The target was phosphoribosylglycinamide formyltransferase 1.

Target sequence: MAATLPKLIIFASGTKDGGGSGFEKLVEAQKEGVLKAEIVAVVSNWPEGGVAQRAARLEIPFEHLGAPYISEKYLAILEKYGAEWVSLSGWLKLVPVSDPHKDPPTPGLDPKRSINIHPGPLPRFGGGGMYGKKVHEAVWAAFEEEKGKEGAVKGSGPTMHFVTAEYDEGPAFFHVTAPLEEGDGPEGVAKKVNELEHKWQAWATNLVVNGEIAWDGKDKKSLRVPEGYQFLPPQH

Starting binder sequence: MSDEDDEDDEDFEEIEEEMAEEFALQMEFARKKPNWEAEIEDLSRQFRYFLGPEIAEKVIKAFDEKYEGE

Every structure and change in binding described here was computed, not measured.

## Variant 1: D3Y, L43W, Q46V, F50L

We began with four substitutions in the binder, D3Y, L43W, Q46V and F50L, and predicted binding worsened sharply. In the starting design, our template, F50 on the second helix packed against the target's L92, K93 and L94. Its neighbours L43 and Q46 only grazed target L94, and D3, in the N-terminal loop, had no lasting partner. The variant could not be placed reliably on the target, so we could neither read its contacts nor blame any one change.

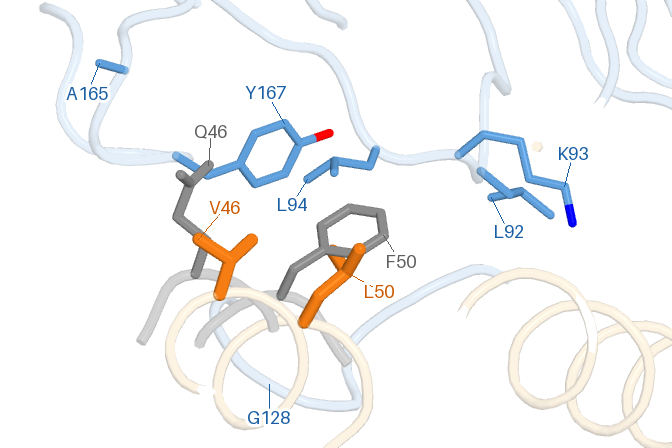
Binder substitutions F50L and Q46V with target L92, K93, L94 and Y167, showing old side chains in gray, new ones in orange and target residues in blue. Here and below, any dashes link polar atoms that lie close in one sampled model; a bond that most other predictions lack is treated as absent in the text.

## Variant 2: D3W, D6E, Q26R, F47R

Together, D3W, D6E, Q26R and F47R appeared severely detrimental to predicted binding. Binder D6 had formed a backbone hydrogen bond with target G19 and a salt bridge with target R54. On the first helix, Q26 had packed against target Y69 and hydrogen-bonded to its backbone, while D3 and F47 had no regular partners. Again no trustworthy pose emerged, leaving the cause open and the template unchanged.

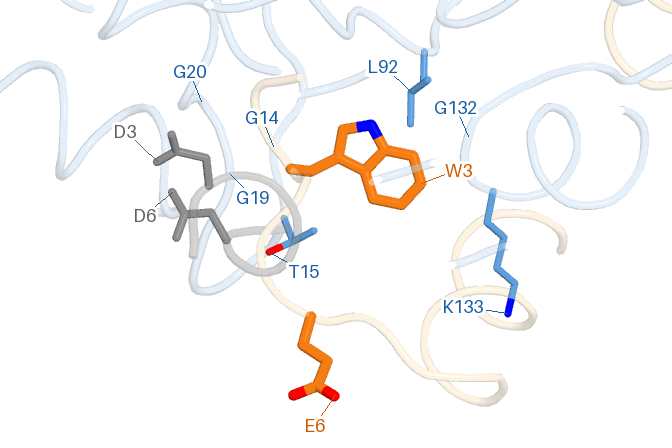
D3W and D6E near target T15, G19, G20 and K133, with the variant laid onto the earlier design's pose.

## Variant 3: E4L

Modelling placed E4L above the template. The glutamate, in the binder's N-terminal loop, had packed against target A190 and N194 and hydrogen-bonded to N194. The leucine found no stable contact, and nearby D6 lost its packing on target G19 and its salt bridge with target R54. Farther off, binder Y49 gained a hydrogen bond to target D168. Removing a charge from a very acidic stretch may have helped, but the local contacts did not explain the gain. E4L was carried forward.

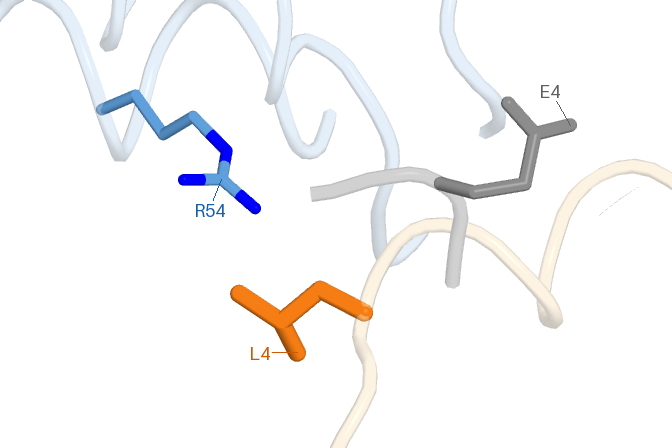
E4L and target R54, with the old binder laid onto the new pose.

## Variant 4: D11E

With D11E, predicted binding held steady. The aspartate, early in the binder's first helix, had no consistent contact, and the longer glutamate only brushed target T15 and D17. The same charge with a little more reach seemed to matter little here, and we kept D11.

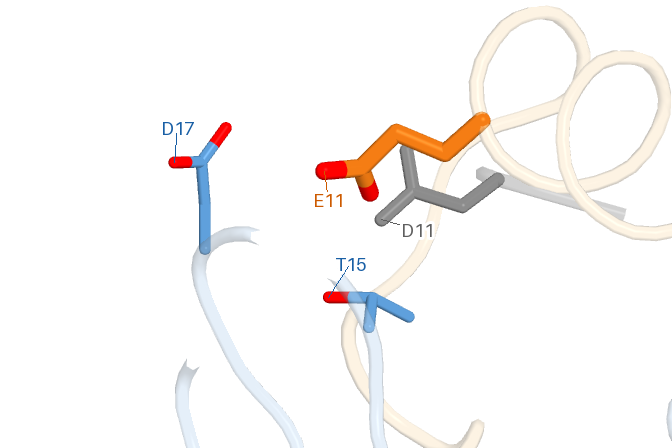
D11E with target T15 and D17.

## Variant 5: E22D

E22D appeared inconsequential for predicted binding. On the binder's first helix, E22 packed against target A67, Y69 and K93, with a hydrogen bond to Y69 and a salt bridge to K93. The shorter aspartate gave up the hydrogen bond and the packing on K93 but retained the rest. This suggested that either acid could serve, as long as it reached the lysine. The template kept E22.

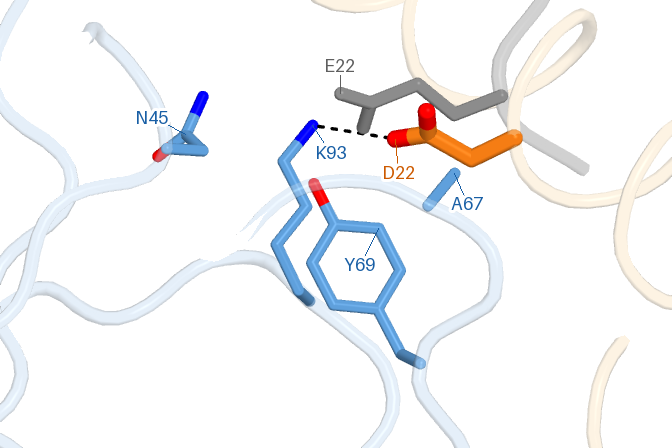
E22D with target N45, A67, Y69 and K93.

## Variant 6: F50W

F50W fell far below the template in predicted binding. The binder's phenylalanine had nestled against target L92, K93, L94 and Y167, whereas tryptophan made only glancing contact with target L94, G128 and G129. The whole binder shifted, and its first helix lost packing between E18 and target W46, M19 and target L92, and F29 and target P68. The larger ring probably did not fit this site, and it was dropped.

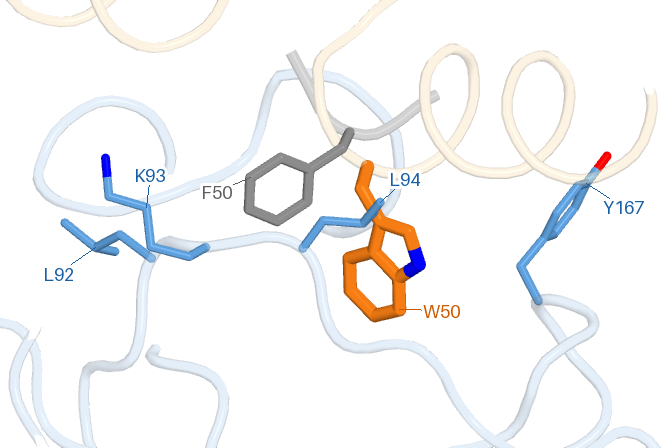
F50W with target L92, K93, L94 and Y167.

## Variant 7: E18W

Predicted binding worsened with E18W. On the first helix, E18 had hydrogen-bonded to target N45, packed against target W46 and formed a salt bridge with target K93. Tryptophan preserved only the packing. Elsewhere, binder D6 recovered its salt bridge with target R54, while binder Y49 lost its bond to target D168. A large aromatic apparently could not replace a carboxylate serving both an amide and a lysine, so E18 stayed.

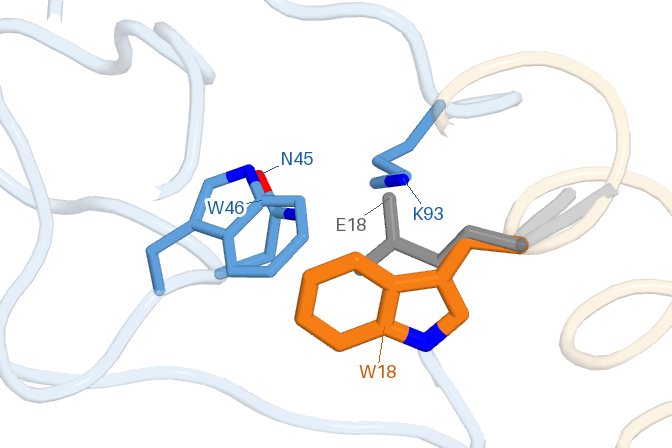
E18W with target N45, W46 and K93.

## Variant 8: F50L

On its own, F50L appeared beneficial to predicted binding. Leucine kept the packing against target L94 and Y167 while giving up the phenylalanine's contacts with target L92 and K93. So touching more residues was no advantage. Taken with the tryptophan result, this suggested a tight hydrophobic site that suited a smaller, more adaptable side chain. F50L joined E4L in the template, although it had also been part of the first, rejected group.

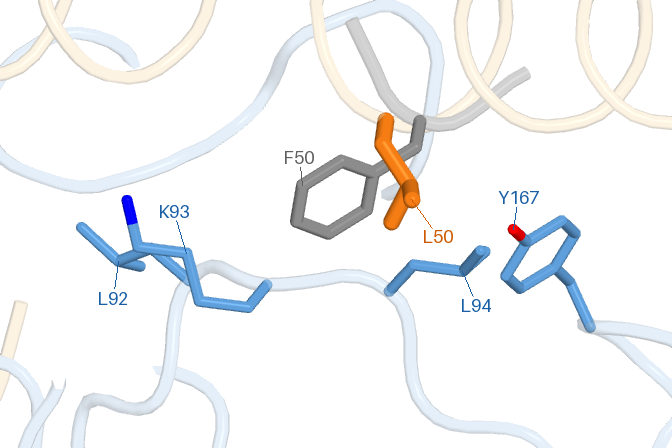
F50L with target L92, K93, L94 and Y167.

## Variant 9: S2I, E14Q, E16A, Y49F

The computation put S2I, E14Q, E16A and Y49F, taken together, far below the template. Binder E16 had packed against and hydrogen-bonded to target Y131 and formed a salt bridge with target K134; alanine did none of this. Position 2 lost a backbone hydrogen bond to target N194, and position 14 its faint contact with target K16. F49 preserved the tyrosine's packing on target G127 and Y167 and its backbone bonds to G128 and G129, and also packed on D168.

The pose moved, and binder E18 lost its polar links to target N45 and K93. Stripping polar groups from the first helix was a plausible cause, though none of the changes was isolated. We kept the template.

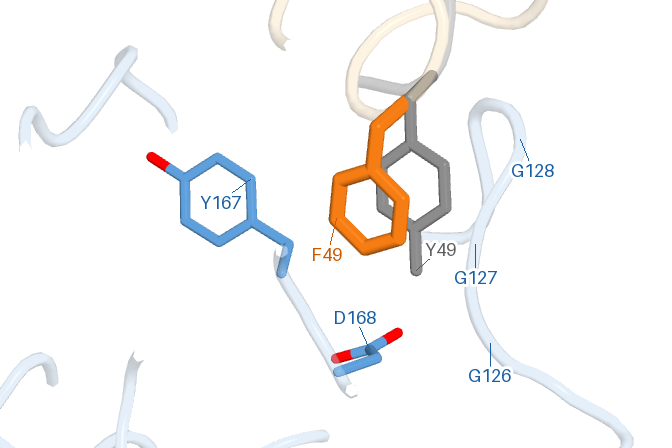
Y49F with target G126, G127, G128, Y167 and D168.

## Variant 10: E7W, M19Y, L50M, G52N

With E7W, M19Y, L50M and G52N, predicted binding worsened greatly. Binder E7 had just grazed target K133, while W7 packed against target G14, T15 and L92. Y19 retained the methionine's packing on target L92 and Y131 and added a hydrogen bond to the L92 backbone. M50 kept target L94, exchanged Y167 for K93 and made a backbone bond to G129. N52 lost the glycine's light touch on target G128 and G129.

Meanwhile, binder E16 stopped packing on target Y131, and binder E18 left target N45 and W46. The new contacts may have come at the expense of more useful ones, and the group was discarded.

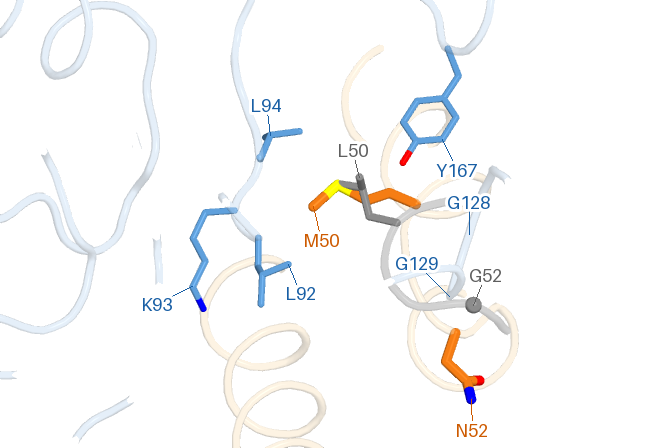
L50M and G52N with target L94, G128, G129 and Y167.

## Variant 11: L4F, F12V, E16L, I55K

The combination of L4F, F12V, E16L and I55K appeared strongly detrimental to predicted binding. Binder F12 had spanned target Y131, K133 and K134, but the smaller valine reached only K134. L16 still packed on target Y131, without the glutamate's hydrogen bond or its salt bridge to K134. F4 lost the contacts that L4 now made with target G14 and L92, and K55 lost the isoleucine's marginal ones with target Y131 and K134.

The binder shifted, and E18 again came away from target N45 and W46. A looser grip around target Y131 may have contributed. Nothing was carried forward.

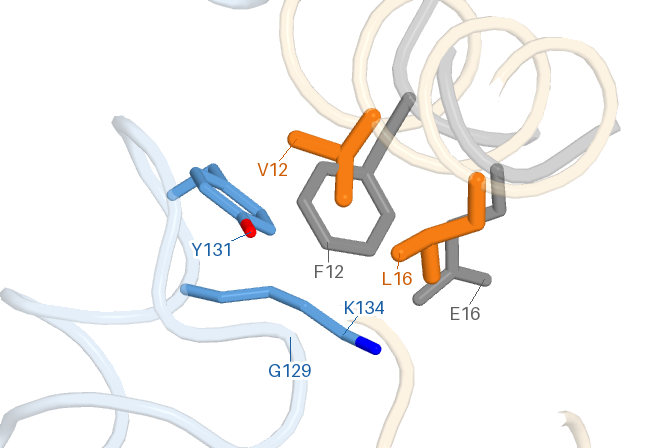
F12V and E16L with target G129, Y131 and K134, with the old binder laid onto the new pose.

## Variant 12: E14N

Modelling ranked E14N far below the template. The glutamate, on the first helix, had only brushed target K16, and asparagine had no steady partner. Yet the pose changed. Binder I15 gained packing on target L92 and Y131, while binder D9 lost its salt bridge to target K133, F12 its packing on target K134, and E18 its bond to target N45.

So faint an original contact hardly explained so large an effect. The negative charge may have helped orient the helix, or asparagine, a poorer helix former, may have unsettled it. E14 stayed.

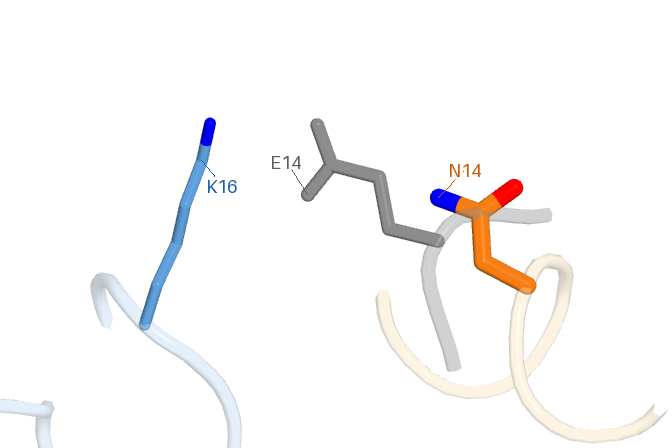
E14N with target K16.

## Variant 13: D6F, D8S, F29Y, Q46R

Predicted binding improved with D6F, D8S, F29Y and Q46R. On the second helix, R46 retained the glutamine's packing against target L94 and Y167, and added a hydrogen bond to the backbone of target A165 and a salt bridge with target E166. Arginine suits such a place, with a long stem for packing and a charged tip for the acid.

In the loop, F6 packed on target A190 where D6 had by now been unengaged, and position 8 remained without a partner. Y29 lay against target P68 and I70, as F29 had. The arginine offered an appealing explanation, but it was never tested alone. All four entered the template.

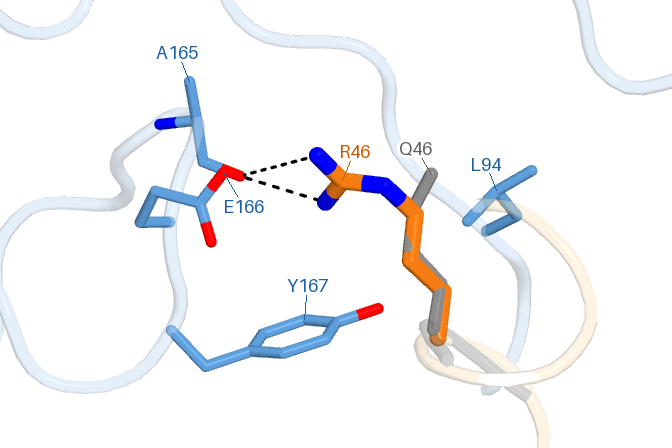
Q46R with target L94, A165, E166 and Y167.

## Variant 14: E18D

E18D appeared detrimental to predicted binding. Aspartate kept the packing on target W46 and the salt bridge with target K93 but lost the hydrogen bond to target N45. Next door, binder M19 stopped packing on target L92. Charge alone was apparently not enough here. Both aspartate and tryptophan had lost N45, suggesting that glutamate's reach and its carboxylate were needed together. We retained E18.

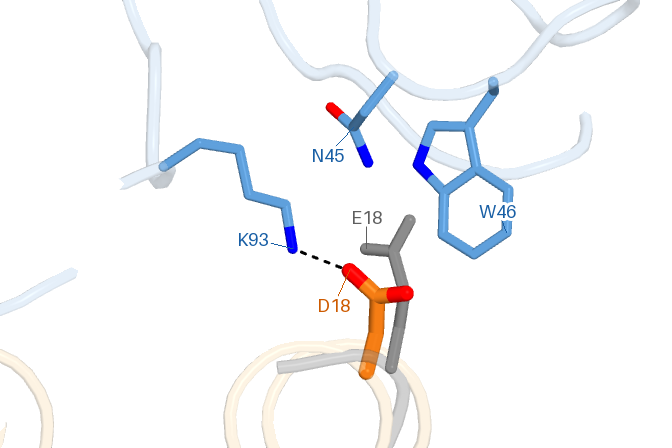
E18D with target N45, W46 and K93.

## Variant 15: S2Y

S2Y came out level with the template in predicted binding. The serine, near the binder's N terminus, had only skimmed target G90, P119 and E197, and tyrosine found no lasting partner. Binder E7 gained contacts with target G132 and K133, and D11 with target T15, to no evident benefit. This end of the chain seemed free to rearrange, and S2 stayed.

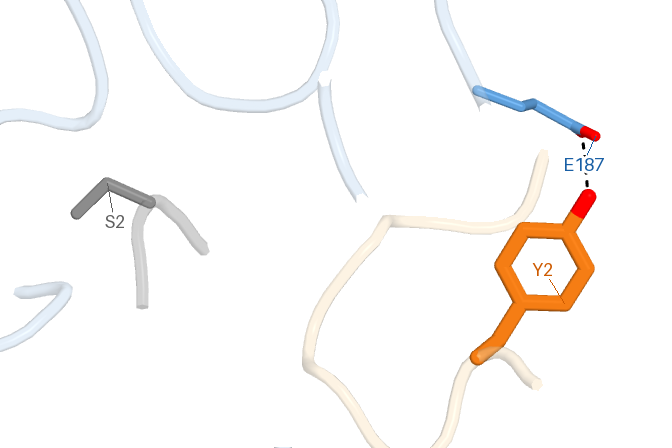
S2Y and target E187, with the old binder laid onto the new pose.

## Variant 16: L4Y, F12Y, E14D, M19N

With L4Y, F12Y, E14D and M19N, predicted binding worsened sharply. Binder L4 had been packing on target N194, which Y4 only grazed. Y12 kept target Y131 and K133, exchanged K134 for G132 and hydrogen-bonded to the K133 backbone. E14 had by now formed a salt bridge with target K16, which the shorter D14 scarcely reached. N19 traded the methionine's packing on target L92 and Y131 for hydrogen bonds to the L92 backbone and K93.

Once more, binder E16 lost its packing on target Y131, and E18 left target N45 and W46. The added hydrogen bonds apparently did not repay these losses, though no single culprit could be named. The template stood.

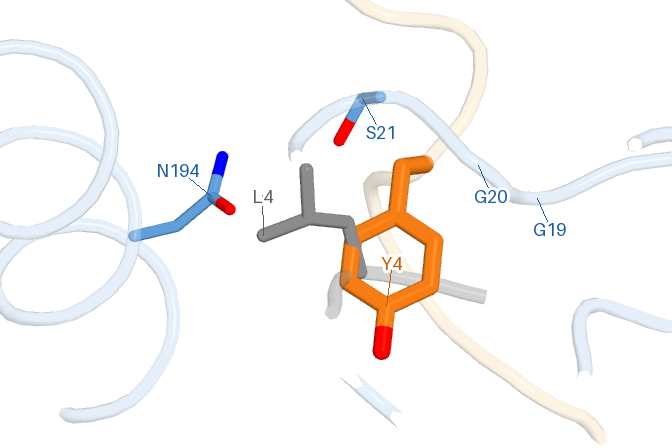
L4Y with target G19, G20, S21 and N194, with the old binder laid onto the new pose.

## Variant 17: L50F

The reversal L50F appeared detrimental to predicted binding. Leucine had packed against target L94 and Y167, whereas phenylalanine lay against L92, K93 and L94 and left Y167. Packing was also lost between binder L25 and target A67, Q26 and target L94, and R46 and target Y167. The ring probably crowded the site and disturbed its neighbours. Leucine was thus preferred in two different backgrounds, and it stayed.

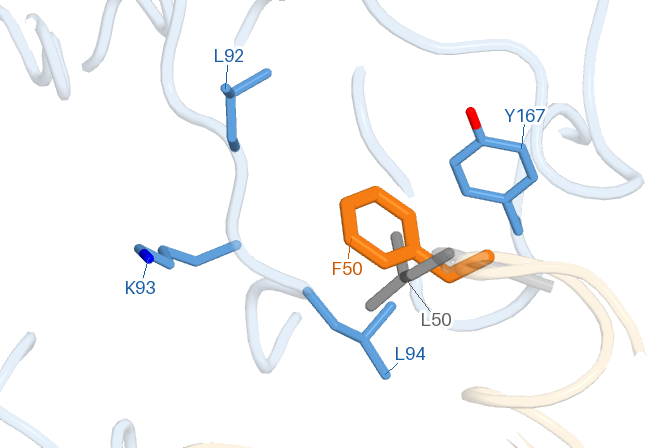
L50F with target L92, K93, L94 and Y167.

## The resulting design

The best design was variant 13, carrying E4L, D6F, D8S, F29Y, Q46R and F50L. Its predicted binding was far better than that of the starting design, and its interface was modelled with confidence.

Final binder sequence: MSDLDFESDEDFEEIEEEMAEEFALQMEYARKKPNWEAEIEDLSRRFRYLLGPEIAEKVIKAFDEKYEGE

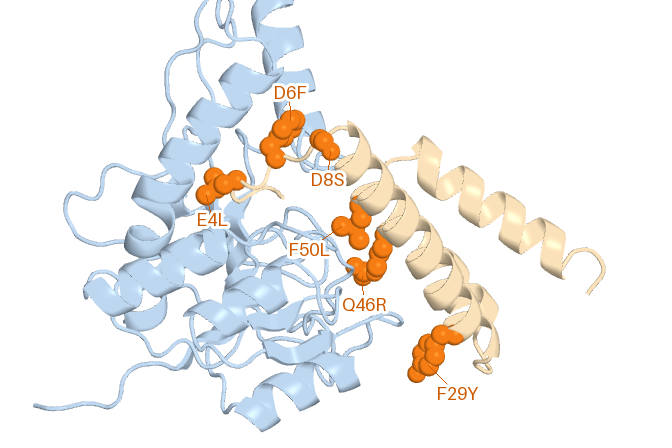
The final complex, with the target in pale blue, the binder in pale orange and the side chains that differ from the start as orange spheres.

## What this target wanted

On the binder's second helix, the predictions favored a compact hydrophobic residue at position 50, against target L94 and Y167. Leucine did better than phenylalanine, and tryptophan did far worse. Beside it, Y49 packed on target G127 and Y167 and joined its backbone to G128 and G129, while R45 and R46 paired with target E166. Support for R46 came only from a group of substitutions.

On the first helix, the predictions favored acids facing the target's lysines. The clearest case was E18, which reached target N45, W46 and K93. Glutamate at 14, near target K16, also did far better than asparagine, while either acid served at 22. Between these charges, F12, E16 and M19 surrounded target Y131, and L25, Q26 and Y29 lay along target A67 to I70. Their individual importance was less certain, since none was changed alone.

The binder's N-terminal loop changed partners from model to model, so its contacts were a weak guide, although leucine was preferred to glutamate at 4. The predictions argued against aromatic bulk at 50, against shortening or neutralizing E18, against asparagine at 14, and against adding contacts at the cost of the first helix's hold on target N45, W46 and Y131.